User: The target is a bacterial methylated-DNA-[protein]-cysteine S-methyltransferase DNA binding domain-containing protein, and the binder is a 72-residue minibinder.

Target sequence: MGINNLFEKVYRVVKNIPKGKVASYGQIAKLARVRGLSKRKITPRMVGIALHKNPDPENIPCHRVVNKDGRIAENYAFGGWKKQKKKLLVEGVKFIDEMHVDLEKFFWKPRP

Starting design: QRFTFSEKQLEIMREAIEVAKEQGNDQAFALYMSKEGAEDESKLPADMSDEELEEQKRIFLEMLEQAEEILQ

Computed backbone of the complex, before any changes:
């Protein structure tokens, strides 16, 4: 079954992050459960690798993923941390310091 | 370089070999990086340089080849 590889599960969740919001690697891992691969739990580090290999950053908004403290990626794959920050600022996301998003206001909360 | 695998590492590598065959080396590497460290490690791939990531991937692929020889 080729449609449910580990990276595709990650990208499918990341596509749902709204413009103007951010998610954490741990949150993405939790949401991207791999059905039928119960032995292969998706983890924050696995999400990190998948996002670094993102084949379509225009349609898979990996720039909206930050760590659990709101810190942007030092080695954001598509132009470094300054590029990730610029993309987030353009979307209206605010920062509490140079590298950290204001999670109280901008953390994505996708609950039923 | 010859690697010495613990029982735990062979278990990880057996799973990585399966993922590599099913999905490819990038997915197997991602699994390995996940299992190698504790869940929620302090250093995420997003904070590693491209050189560091490529070096770890190269080492992983050598480990994968050697583990395949052992486990057949």
């Amino acid at each position: 079954m080729g449609i449910n590889n580990l990276f595709e599960k990650v990208y499918r969740v990341v596509k749902n992050i709204p413009k103007g919001k951010v998610a954490s690697y741990g949150q993405i891992a939790k949401l991207a459960r791999v059905r039928g691969l119960s032995k292969r739990k998706i983890t924050p580090r696995m999400v990190g690798i998948a996002l670094h290999k993102n084949p379509d950053p225009e349609n898979i908004p990996c720039h909206r993923v930050v760590n659990k403290d709101g810190r942007i990626a030092e080695n954001y794959a598509f132009g470094g941390w300054k590029k990730q920050k610029k993309k987030l600022l353009v979307e209206g996301v605010k920062f509490i310091d140079e590298m950290h998003v204001d999670l109280e206001k901008f953390f994505w909360k996708p609950r039923p | 370089q010859r690697f010495t695998f613990s029982e735990k590492q062979l278990e990880i590598m057996r799973e990585a070999i399966e993922v590599a065959k099913e999905q490819g080396n990038d997915q197997a590497f991602a699994l390995y990086m996940s299992k190698e460290g504790a869940e929620d490690e302090s250093k995420l791939p997003a904070d590693m340089s491209d050189e560091e990531l490529e070096e770890q991937k190269r080492i992983f692929l050598e480990m994968l080849e050697q583990a395949e020889e052992i486990l057949q």

How does the binder sit?

Advisor: The structures and outcomes here are all computed, so each verdict reflects a modelled interface rather than an experiment.

The binder's first helix pairs Glu18 and Glu22 with target Arg40, while its Gln23 hydrogen bonds to the backbone of target Leu6. The second helix covers a hydrophobic patch formed by target Phe7, Met46 and Ile49. A loop then runs past target Arg45 to Glu74 and Asn75, and the third helix meets target His52. Each variant is built on, and compared with, the best design so far, called the working design.

User: What does D26A do in the second helix?

Advisor: It is expected to hurt badly. Binder Asp26 rests against target Phe7 and forms a salt bridge with target Lys53. Alanine has neither the charge nor the reach, which may explain why the variant cannot be placed reliably on the target.

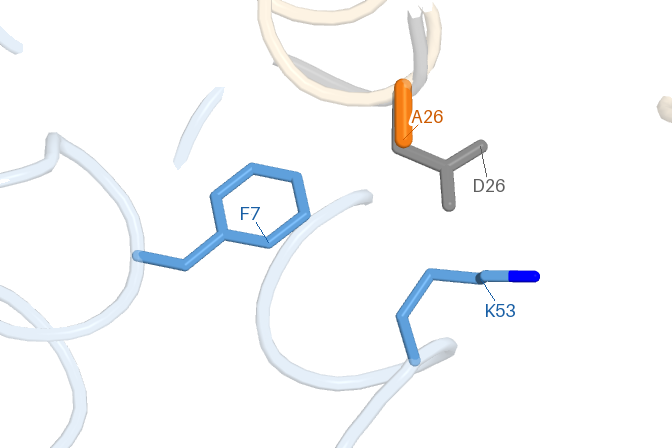
D26A overlaid on the earlier pose, with the old side chain gray, the new one orange, and target Phe7 and Lys53 blue. These views use one predicted model apiece and draw its polar contacts as dashes; a bond that most other predictions lack is treated as absent in the text.

User: What about K43E in the loop?

Advisor: It is predicted to be neutral and is not kept. Binder Lys43 hydrogen bonds through its backbone to target Arg45, whereas glutamate makes a salt bridge with it. Binder Glu41 also gains contacts with target Gly26, Pro44 and Lys68, but these bring no net benefit.

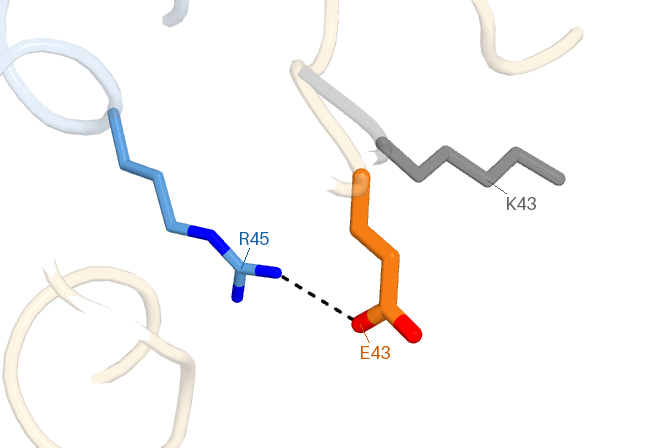
K43E beside target Arg45.

User: And M33E in the second helix?

Advisor: It comes out level, so methionine stays. A backbone hydrogen bond to target Arg45 gives way to a salt bridge, and the glutamate also touches target Ile49. The cost of stripping water from a charged group may offset the new attraction.

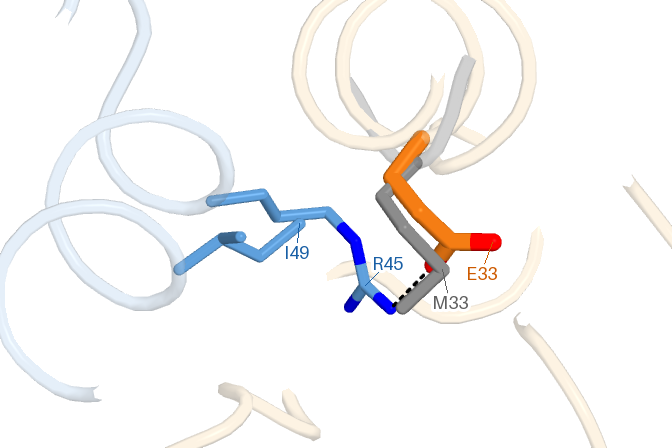
M33E with target Arg45 and Ile49.

User: How does E15W+E39D+P45E fare?

Advisor: It falls far behind in the prediction, with no dependable pose. Binder Glu15 only grazes target Lys39 and Arg40, and binder Glu39 has no steady partner, but the loop's Pro45 nestles against target Arg45, Gly48 and Ile49. Trading that rigid ring for a flexible, charged side chain is a plausible cause, though the three effects cannot be separated.

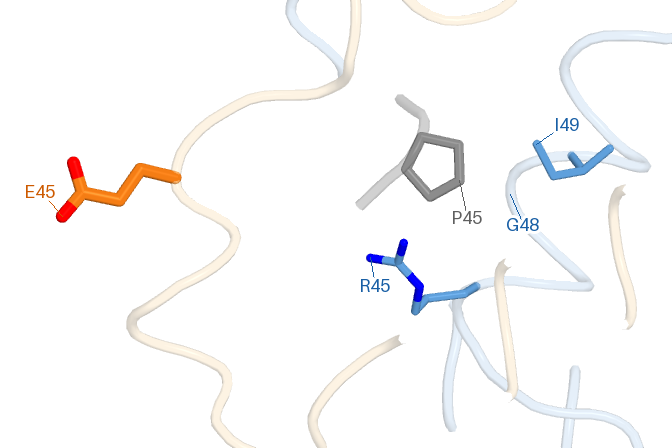
P45E overlaid on the earlier pose, with target Arg45, Gly48 and Ile49.

User: What happens with N25D?

Advisor: It is expected to make little difference and is set aside. Neither side chain at this second-helix position holds a target contact. Elsewhere, gains and losses appear to balance: binder Glu15 meets target Arg40, for example, while binder Glu22 loses its salt bridge there.

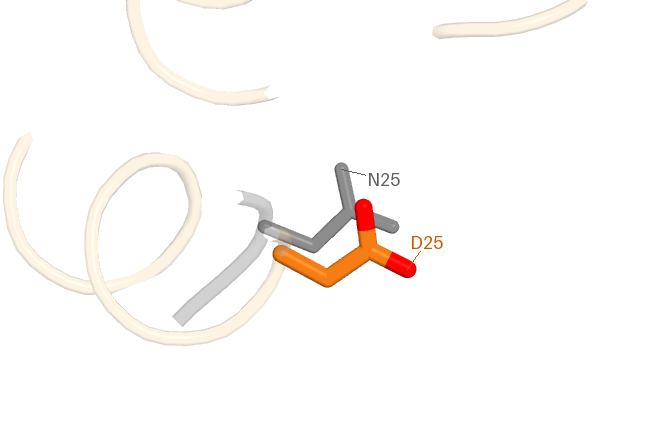
N25D, with no target residue close enough to draw.

User: And A46I in the loop?

Advisor: It is predicted to be deleterious. Binder Ala46 touches target Ala73 and makes backbone hydrogen bonds with target Glu74 and Asn75. A bulky, branched isoleucine may disturb that close approach, although the variant's placement is too uncertain to show how.

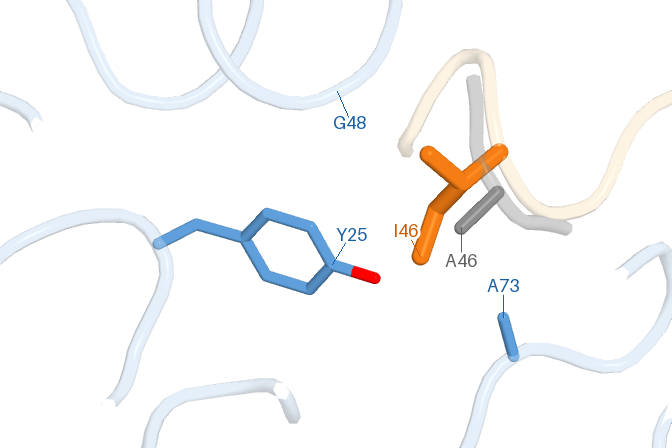
A46I with target Tyr25, Gly48 and Ala73.

User: What does M48T do, further along the loop?

Advisor: The prediction is essentially unchanged, and methionine is retained. Both residues hydrogen bond to target Asn75 through the backbone, which probably explains why the side chain can change.

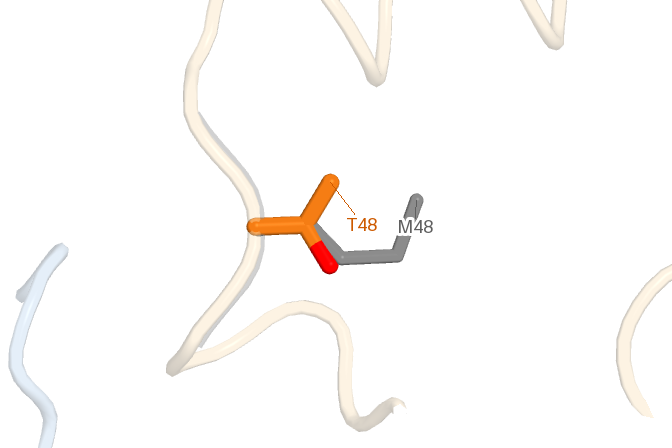
M48T, with no target residue within drawing distance.

User: How about L31A in the second helix?

Advisor: It comes out behind in the prediction. Binder Leu31 lies against target Met46, and with alanine no clear pose emerges. A lone methyl group is probably too short to cover this part of the hydrophobic patch.

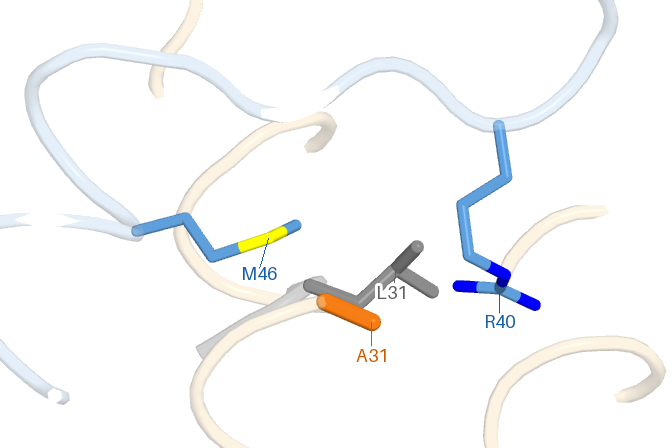
L31A with target Arg40 and Met46.

User: And L53M in the third helix?

Advisor: It is expected to hurt. Binder Leu53 leans on target His52, while the methionine variant has no trustworthy placement. Both residues are hydrophobic, so leucine's branched, less flexible shape may be what matters.

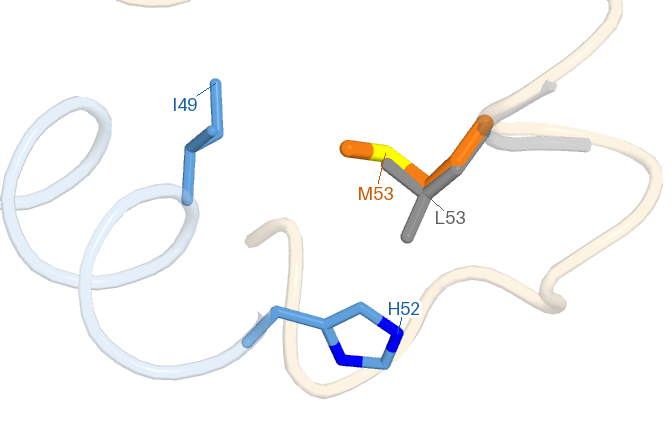
L53M with target Ile49 and His52.

User: What does E15D do in the first helix?

Advisor: It is predicted to be beneficial and becomes the working design. Where glutamate only brushes target Lys39 and Arg40, aspartate forms a salt bridge with Arg40. The charge is the same, so the shorter side chain presumably positions it better. Binder Gln23 also gains a hydrogen bond to the backbone of target Asn4, and binder Asp26 settles against target Lys53.

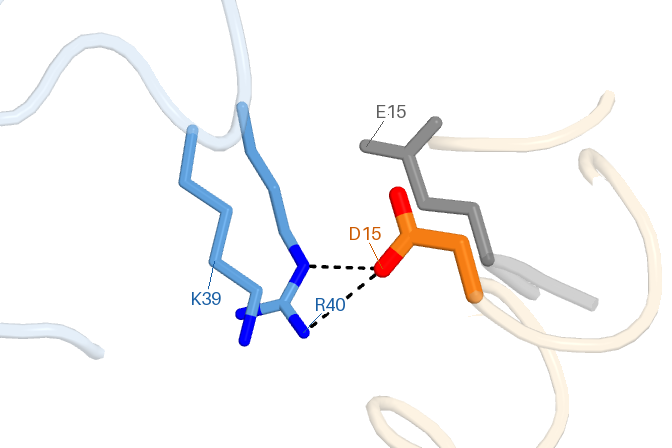
E15D with target Lys39 and Arg40.

User: What about L44D in the loop?

Advisor: It comes out far ahead in the prediction and joins E15D in the working design. Leucine lies against target Tyr25, Pro44 and Arg45. Aspartate instead touches and hydrogen bonds to target Asn67 and forms a salt bridge with target Arg71, while binder Pro45 takes over the packing on target Tyr25 and Pro44.

The loop thus seems to gain a polar anchor while keeping that surface covered. This apparently outweighs losing the contacts of binder Ala30 and Ser34 with target Met46, and of binder Lys43 with target Arg45.

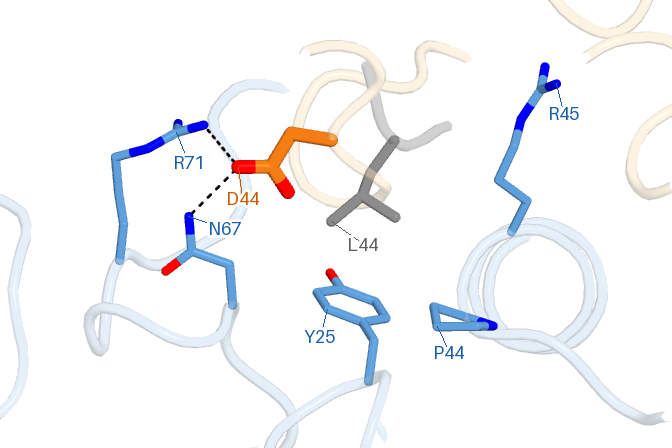
L44D with target Tyr25, Pro44, Arg45, Asn67 and Arg71.

User: How does L31V+S34D+D50S fare?

Advisor: It is expected to help, and all three mutations are carried forward. Binder Leu31 by now rests on target Arg40, and valine touches both that residue and target Met46. Binder Asp34 keeps serine's hydrogen bond to target Thr43 and also reaches Met46. Binder Ser50 hydrogen bonds to target His52 as aspartate does, and adds a bond through its backbone.

Meanwhile, target Arg40 loses its contacts with binder Glu18, Val19 and Glu22 and has the like-charged binder Lys35 nearby. A closer fit around target Met46 and His52 may compensate, but no single mutation can take the credit.

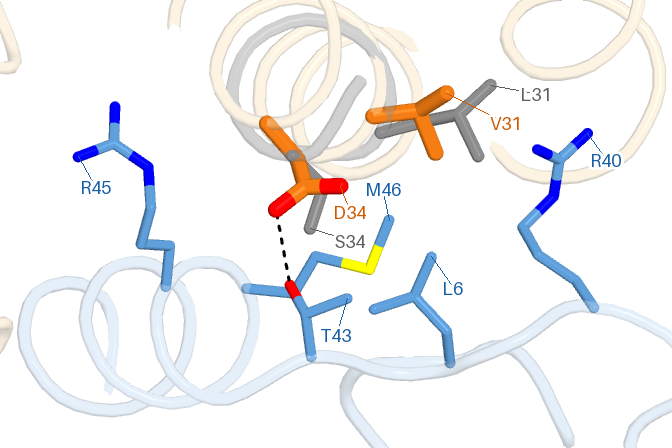
S34D and L31V with target Leu6, Arg40, Thr43, Arg45 and Met46.

User: And Q27M in the second helix?

Advisor: It is predicted to be strongly deleterious. Binder Gln27 contacts target Asn5, Leu6 and Phe7, and methionine keeps only the latter two. Binder Gln23 also loses target Asn5, and binder Asp44 loses target Asn67, despite some gains around target Arg45 and Met46. Glutamine's polar amide may suit the edge of the hydrophobic patch and help set the binder's position.

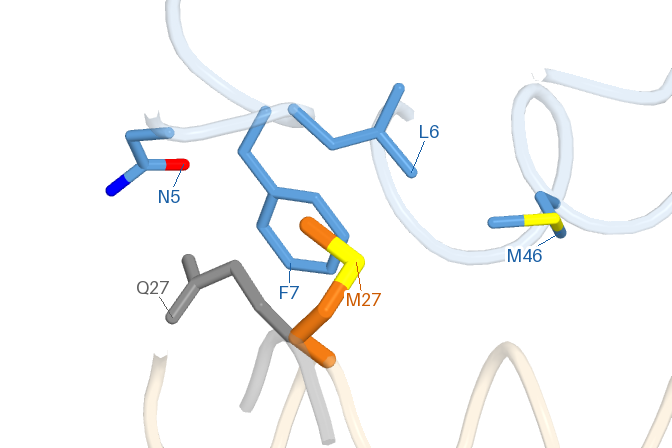
Q27M with target Asn5, Leu6, Phe7 and Met46.

User: What happens with A30L+V31W+G37L?

Advisor: It lands far behind in the prediction and has no reliable pose. In the working design, binder Ala30 fits against target Phe7 and Ile49, binder Val31 meets target Arg40 and Met46, and binder Gly37 skims target Arg45. All three mutations add bulk to the second helix, so crowding is likely, but this variant cannot show where.

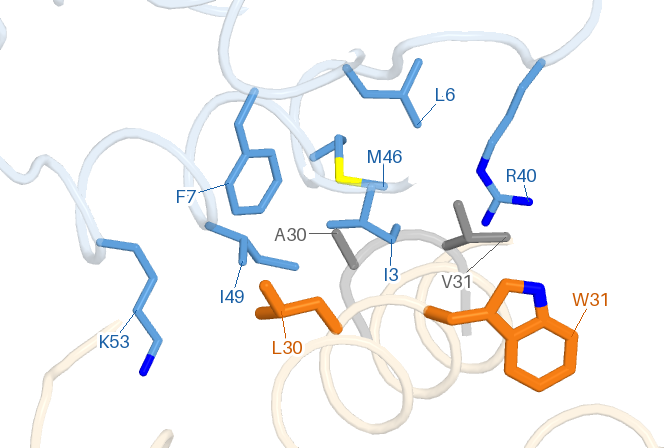
A30L and V31W with target residues including Phe7, Arg40, Met46 and Ile49.

User: And Q23N+E36V+E68K?

Advisor: It is expected to hurt a great deal. Binder Gln23 lies against target Asn5 and hydrogen bonds to the backbone of target Leu6. The shorter asparagine hardly reaches Asn5, and binder Gln27 picks up the backbone bond. Binder positions 36 and 68 have no steady target contact before or after. That points toward Q23N, though the other two could matter through charge or helix stability.

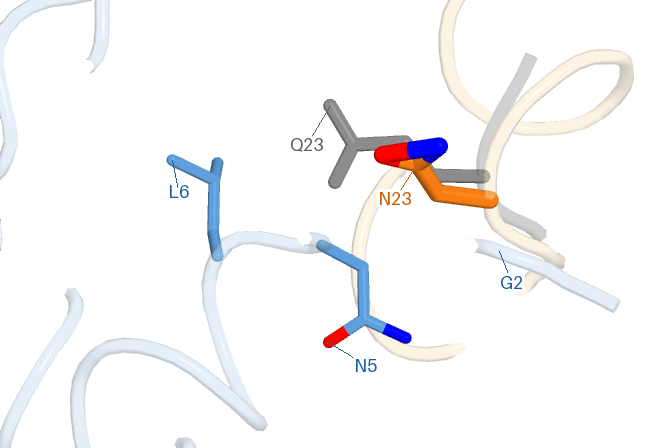
Q23N with target Gly2, Asn5 and Leu6.

User: What does A30L do alone?

Advisor: It is predicted to be highly deleterious. Alanine's methyl group sits against target Phe7 and Ile49, and with leucine the binder finds no convincing placement, probably for lack of room. This mutation could account for the result of A30L+V31W+G37L, leaving the effects of the other two unknown.

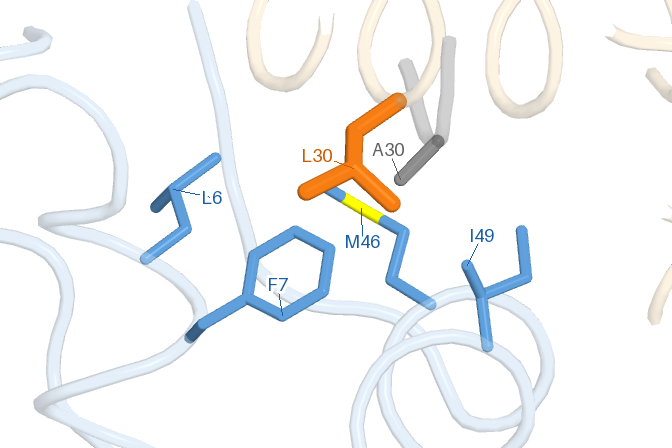
A30L with target Leu6, Phe7, Met46 and Ile49.

User: How about Q23M in the first helix?

Advisor: It comes out behind in the prediction. Methionine touches target Leu6 but has no amide to make glutamine's hydrogen bond to that backbone. Binder positions 23 and 27 both lose target Asn5, and binder Ala46 loses target Ala73. Taken with the asparagine variant, this suggests the position needs both reach and a polar tip.

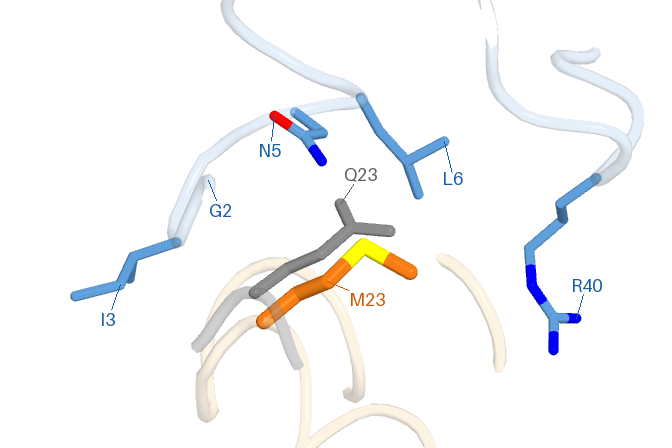
Q23M with target Gly2, Ile3, Asn5, Leu6 and Arg40.

User: Which design is best overall?

Advisor: It is the one carrying E15D+L31V+S34D+L44D+D50S, which comes out far ahead of the start in the prediction and has a confidently modelled interface.

Final design: QRFTFSEKQLEIMRDAIEVAKEQGNDQAFAVYMDKEGAEDESKDPADMSSEELEEQKRIFLEMLEQAEEILQ

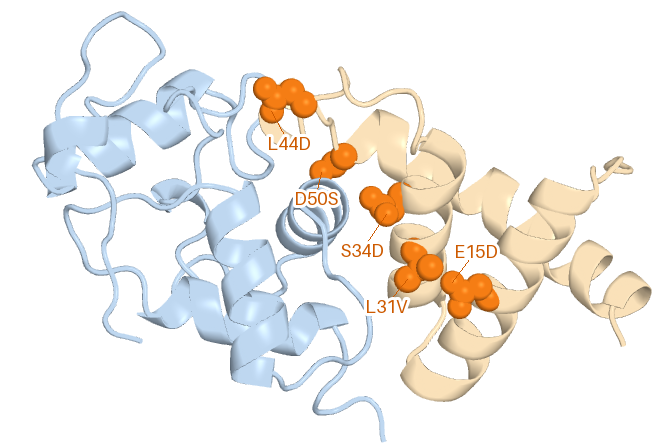
The whole final complex, with the target pale blue, the binder pale orange and the side chains that differ from the start as orange spheres.

User: What does this target want from a binder?

Advisor: The predictions favor a helix fitted closely over target Phe7, Met46 and Ile49, with a small binder Ala30, a medium-sized hydrophobic residue at 31, and Asp26 and Gln27 alongside. Binder Gln23 supplies a long amide for the backbone of target Leu6. In the loop, they favor a compact Ala46 and probably Pro45, and in the third helix, Leu53 against target His52.

Around that core, they favor well-placed acidic side chains: binder Asp15 for target Arg40, and especially binder Asp44 for target Asn67 and Arg71. Binder Val31, Asp34 and Ser50 are supported as a group. Negative charge is not enough by itself, since new salt bridges to target Arg45 bring no predicted gain.

The predictions argue against adding bulk at binder positions 30 or 46, trimming 26 or 31 to alanine, or putting methionine in place of Gln23, Gln27 or Leu53.